The target, a DUF2132 domain-containing protein: MSSIQPNNPLHGKTLEMILTELVNRFGWEELGYQIRINCFISNPSIKSSLTFLRKTPWARQKVEELYIKKIKA

The starting design, an 82-residue minibinder: QLSKAALEESKKKGLELFPTFSNKQQVLFGEALEEVVPGLLRGPESFDLATMKEIAKALEKYEGDDKKIKKAIRKIIRKALQ

The two are predicted to dock like this:
Amino acid sequence: MSSIQPNNPLHGKTLEMILTELVNRFGWEELGYQIRINCFISNPSIKSSLTFLRKTPWARQKVEELYIKKIKA
Amino acid sequence: QLSKAALEESKKKGLELFPTFSNKQQVLFGEALEEVVPGLLRGPESFDLATMKEIAKALEKYEGDDKKIKKAIRKIIRKALQ
Repeated sequence: MSSIQPNNPLHGKTLEMILTELVNRFGWEELGYQIRINCFISNPSIKSSLTFLRKTPWARQKVEELYIKKIKA
Repeated sequence: QLSKAALEESKKKGLELFPTFSNKQQVLFGEALEEVVPGLLRGPESFDLATMKEIAKALEKYEGDDKKIKKAIRKIIRKALQ
């Protein structure tokens, strides 16, 4: 779990907060282009995407990496 | 035989196939992947088109049987990563 170190760029951020900020910045269409998963492309929603990401560590990591690169940078 | 460029193109084409899988199919893929290589955090971009096509066939062949699907996908992934 990469989220609980004091100098972690994700410190204080839940997955829901991270996803919400990405969706607000880019919209679902661009997010689905950046990360090619079905839940961002077909009938996207925060709830369904969180369910998928919590079950899918590799996809969660890609979302977190995109957030660091595009929002926290 | 295959150049680095041809291998990268095959992986790009395989990755383009992945979004056509349903959410449930993508979850089953991820569960099978985690079971084979726990904690490695690899995704569908690690696999060439031939491997992704084998996975697509297993998803179709065993539709409705999650355990058989994951067993087949684990076998395909192990072969691809050997």

The site was largely helical. On the target, Arg36, Ile37, Asn38 and Cys39 formed one stretch of it, and Phe52, Lys55, Pro57, Trp58, Gln61 and Lys62 another. The binder met them with its first two helices and adjoining loops. All structures here, and every gain, loss or tie, are computational estimates rather than measurements.

The first candidate, F21H + F29G, changed the binder's loop residue Phe21, whose backbone hydrogen-bonded to target Asn38, and Phe29 in helix 2, which grazed target Trp58. It came out far behind the starting design in the prediction. The binder could no longer be placed reliably, perhaps because losing both phenyl rings undermined its own core.

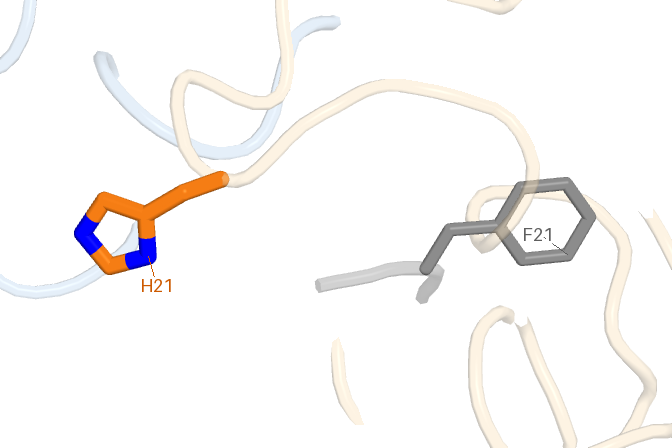
F21H, overlaid on the earlier pose with no target residue near enough to draw; close-ups show old side chains in gray, new ones in orange and target residues in blue. Only one of the repeated predictions is pictured each time, with dashes for its possible hydrogen bonds; a bond that most other predictions lack is treated as absent in the text.

R42L replaced a loop arginine at the fringe of the target's Trp58. Computed binding was essentially unchanged, and the mutation was not kept. Leucine made the same glancing contact, suggesting that the charge contributed little.

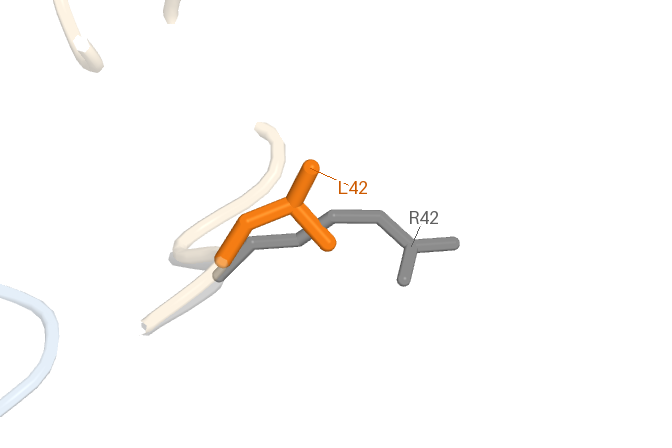
R42L, with no target residue close enough to draw.

Next door, G43I added a branched side chain to a glycine that only brushed target Trp58. The modelled interaction got much weaker, with no dependable bound arrangement. The loop may need glycine's backbone freedom, or lack room for a side chain.

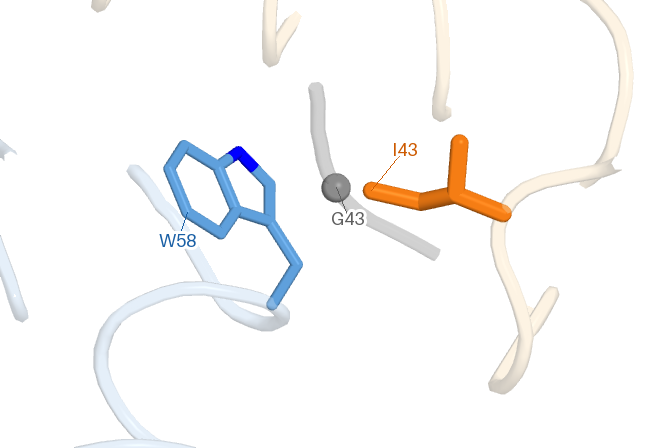
G43I, overlaid on the earlier pose, with target Trp58.

F21Y gave a hydroxyl group to Phe21, the backbone partner of target Asn38. The predicted effect was negative. The hydrogen bond survived, so the contacts did not explain the loss.

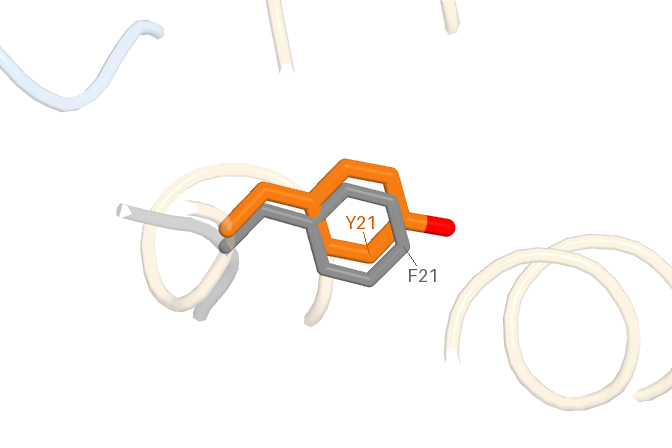
F21Y, with no target residue within drawing range.

F21Q exchanged the same ring for a flexible amide. Computed binding went down, although the backbone again held target Asn38. Both replacements were more polar than phenylalanine, whose ring may support the binder's own fold.

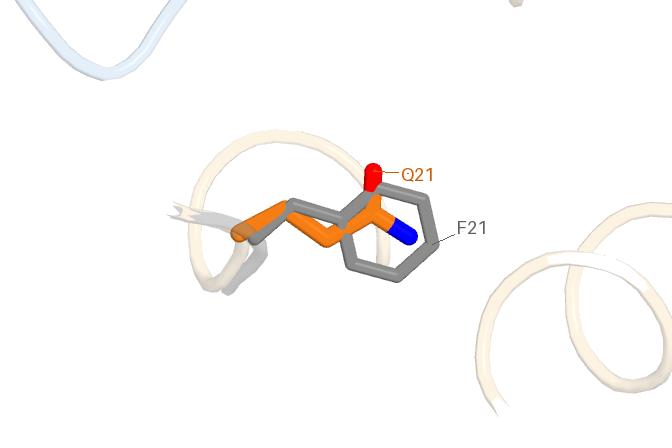
F21Q, shown without target residues because none lies close enough.

G43Y placed an aromatic ring on the glycine bordering target Trp58. This candidate fell far behind in the prediction, and its position on the target was uncertain. As with isoleucine, crowding or strain in the loop was a plausible cause.

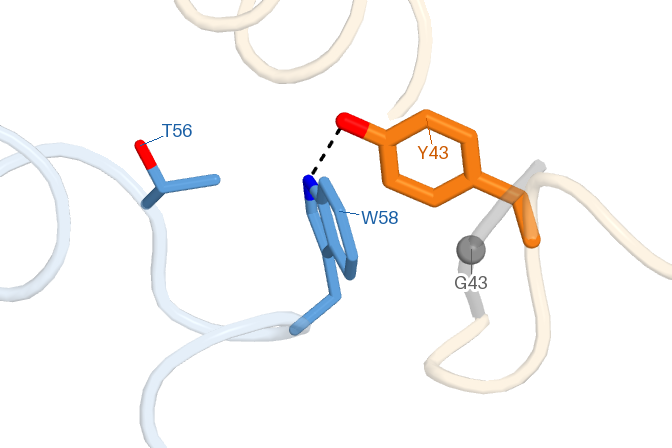
G43Y, with target Thr56 and Trp58.

F18D + F21Y altered Phe18 in helix 1, which lay against target Trp58, along with the Phe21 that bonded to Asn38. The predicted effect was strongly negative, and no trustworthy complex emerged. Since F21Y alone had cost less, trading an aromatic contact for a carboxylate probably added to the damage.

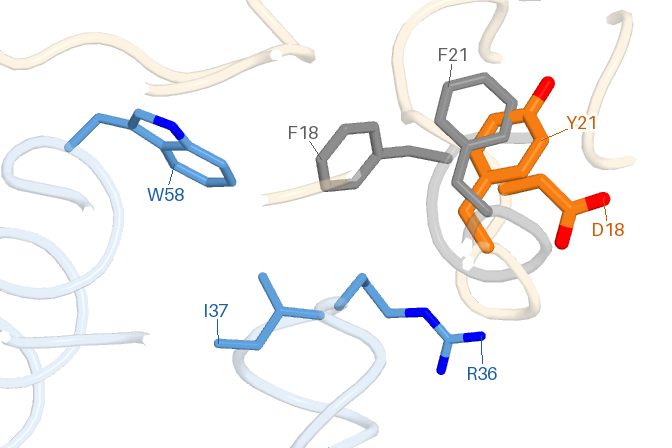
F18D + F21Y, with target Arg36, Ile37 and Trp58.

In P19A + I55V, the binder's Pro19 had rested against target Arg36 and made a backbone hydrogen bond to Asn38, while its Ile55, in helix 3, had no lasting target contact. The modelled interaction got stronger, making this the best design so far. Ala19 kept the Arg36 contact but lost the hydrogen bond, and binder Glu16 gained a salt bridge to Arg36. Removing proline may have let helix 1 settle differently, though neither mutation was tested alone.

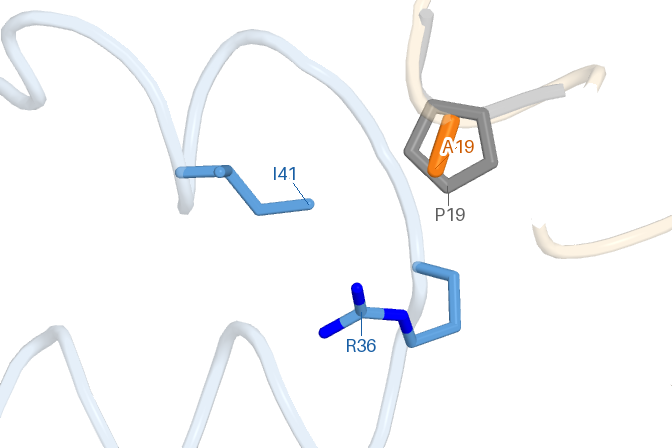
P19A, with target Arg36 and Ile41.

Made on that new background, Q26W + P44I replaced Gln26 in helix 2, which fitted against target Ile37, Asn38 and Phe52 and hydrogen-bonded to the Asn38 backbone, and loop residue Pro44, which leaned on Trp58. Computed binding dropped steeply, leaving the docking uncertain. Tryptophan may have been too bulky for glutamine's place, or the loop may have needed proline's rigidity.

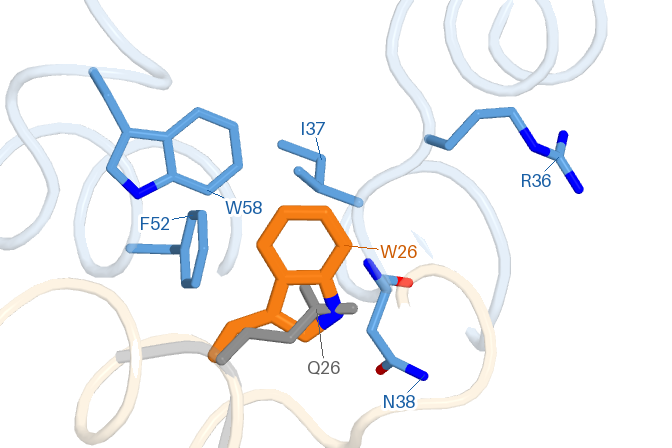
Q26W, overlaid on the earlier pose, with target Arg36, Ile37, Asn38, Phe52 and Trp58.

F18W + Q26F enlarged the ring touching target Trp58 and removed the amide bonded to the Asn38 backbone. The pair came out far behind in the prediction, without a reliable placement. Phenylalanine cannot supply that side-chain hydrogen bond, but the larger ring at position 18 could also have been responsible.

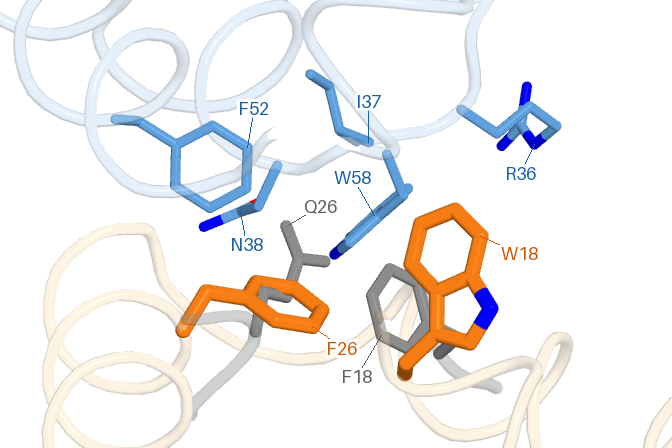
F18W + Q26F, with target Arg36, Ile37, Asn38, Phe52 and Trp58.

N23D changed an asparagine in helix 2 that touched target Asn38 and Cys39 and hydrogen-bonded to the Cys39 backbone. Computed binding went up, and the mutation joined the best design so far. Asp23 retained its hold on Cys39, added a hydrogen bond to Asn38 and reached Phe52, while binder Phe21 lost its bond to Asn38. A carboxylate is a strong acceptor, which likely suited the target's side-chain and backbone NH groups here.

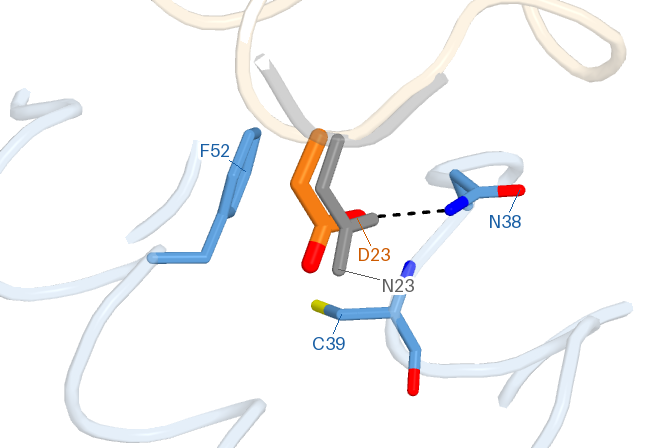
N23D, with target Asn38, Cys39 and Phe52.

E16P + A19P put prolines into helix 1, where Glu16 formed the salt bridge to target Arg36 and Ala19 lay against that same arginine. The modelled interaction weakened greatly. Pro19 still met Arg36, but Pro16 scarcely reached it and binder Leu15 lost contact. The missing charge and a distorted helix were both possible causes.

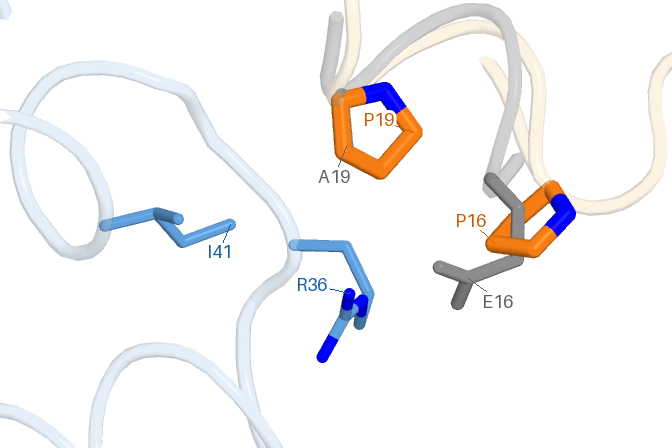
E16P + A19P, with target Arg36 and Ile41.

L40E introduced a charge at a loop leucine that had no persistent contact with the target. The predicted effect was positive, and the mutation was carried forward. Glu40 made no persistent contact either, so the contacts left the gain unexplained. Longer-range attraction to the target's basic residues was one possibility.

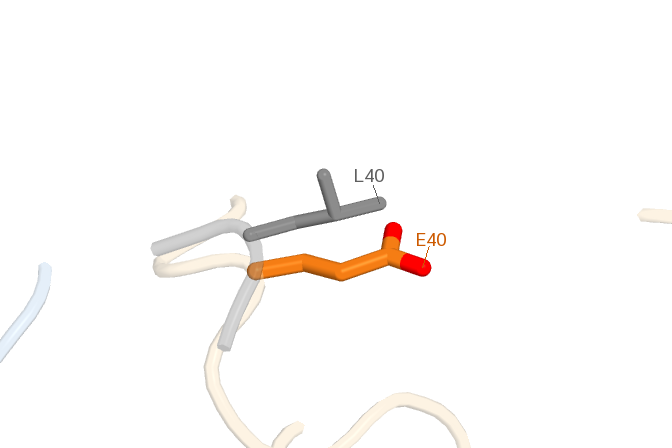
L40E, with no target residue near enough to show.

F21Y + V27Y changed Phe21, by now only skimming target Asn38, and Val27 in helix 2, which nestled against target Phe52 and Lys55. Computed binding went down sharply. Tyr21 remained marginal, while Tyr27 kept Lys55 but lost Phe52. The ring may have been too large for valine's spot, although F21Y had already been unfavorable in an earlier design.

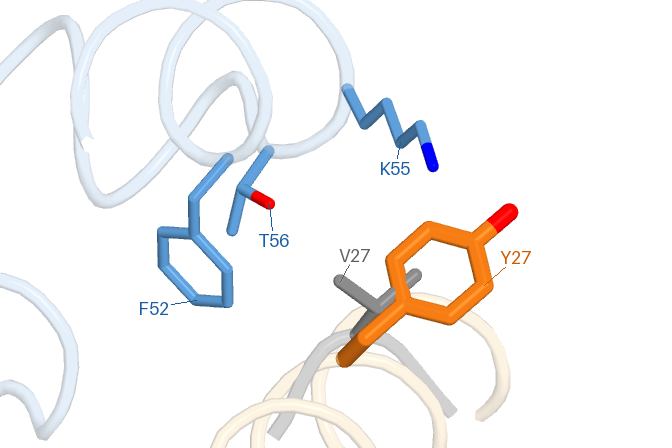
V27Y, with target Phe52, Lys55 and Thr56.

L41K replaced the loop leucine that lay across target Met1, Pro57 and Gln61. It came out behind in the prediction. Lysine retained only Gln61, suggesting that a charged, flexible chain was a poor cover for the nonpolar methionine and proline.

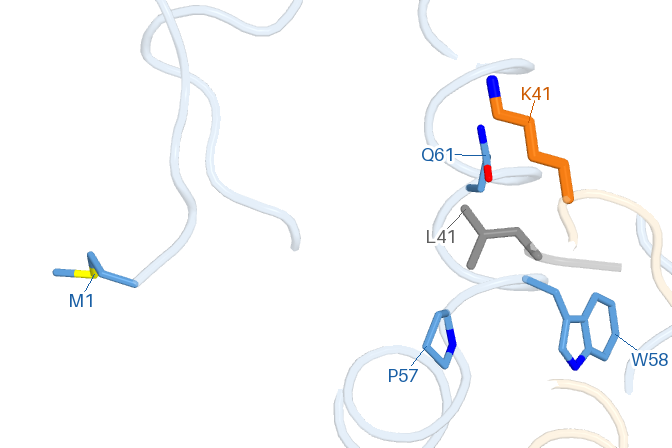
L41K, with target Met1, Pro57, Trp58 and Gln61.

L41K + R42I combined that mutation with a change to the arginine at the edge of target Trp58. The modelled interaction became far weaker. Lys41 again reached only Gln61, and Ile42 stayed peripheral. The contacts did not explain the extra loss relative to L41K alone; since leucine had been tolerated at position 42 earlier, isoleucine's branching near the backbone may have mattered.

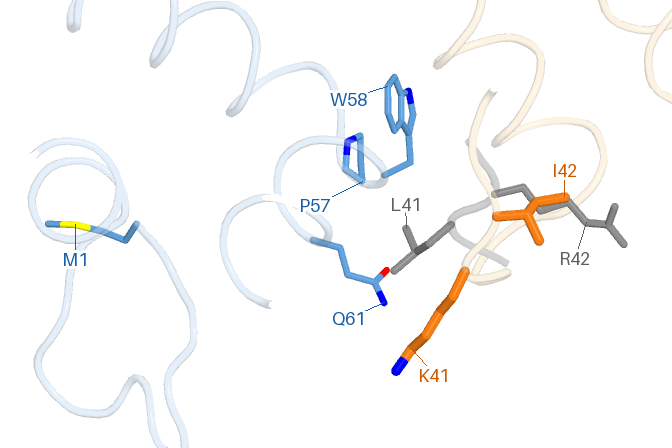
L41K + R42I, with target Met1, Pro57, Trp58 and Gln61.

The best design overall carried P19A + N23D + L40E + I55V and came out far ahead of the start in the prediction, with a confidently modelled interface.

Its sequence: QLSKAALEESKKKGLELFATFSDKQQVLFGEALEEVVPGELRGPESFDLATMKEVAKALEKYEGDDKKIKKAIRKIIRKALQ

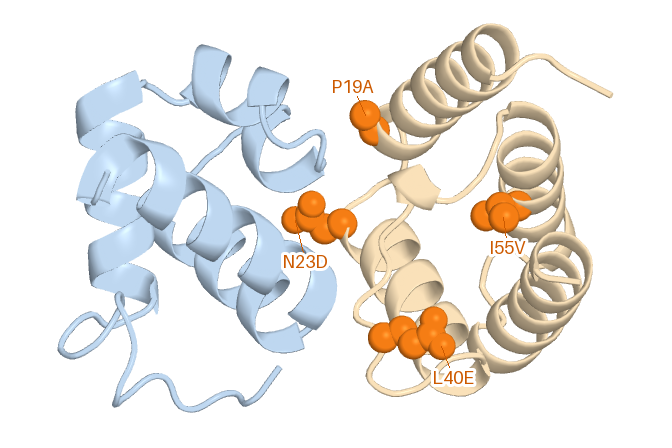
The final complex, with the target in pale blue, the binder in pale orange and side chains that differ from the start as orange spheres.

The predictions favored compact polar groups at the target's Asn38 and Cys39, with aspartate at binder position 23 and glutamine retained at 26. At target Arg36, they favored an acidic Glu16 flanked by nonpolar Leu15 and Ala19. Elsewhere the preferred design used closely fitting nonpolar side chains: Val27 against target Phe52 and Lys55, Phe18 and Pro44 against Trp58, and Leu41 across Met1, Pro57 and Gln61, with Glu45 pairing with target Lys62. Away from direct contact, the predictions favored glutamate at 40 and keeping Phe21 and Gly43.

They disfavored bulky side chains at binder position 43, more polar ones at 21 and lysine at 41. Aromatic rings at 26 or 27, replacements for Phe18 and prolines at 16 and 19 also looked worth avoiding, though each was tested only alongside another mutation.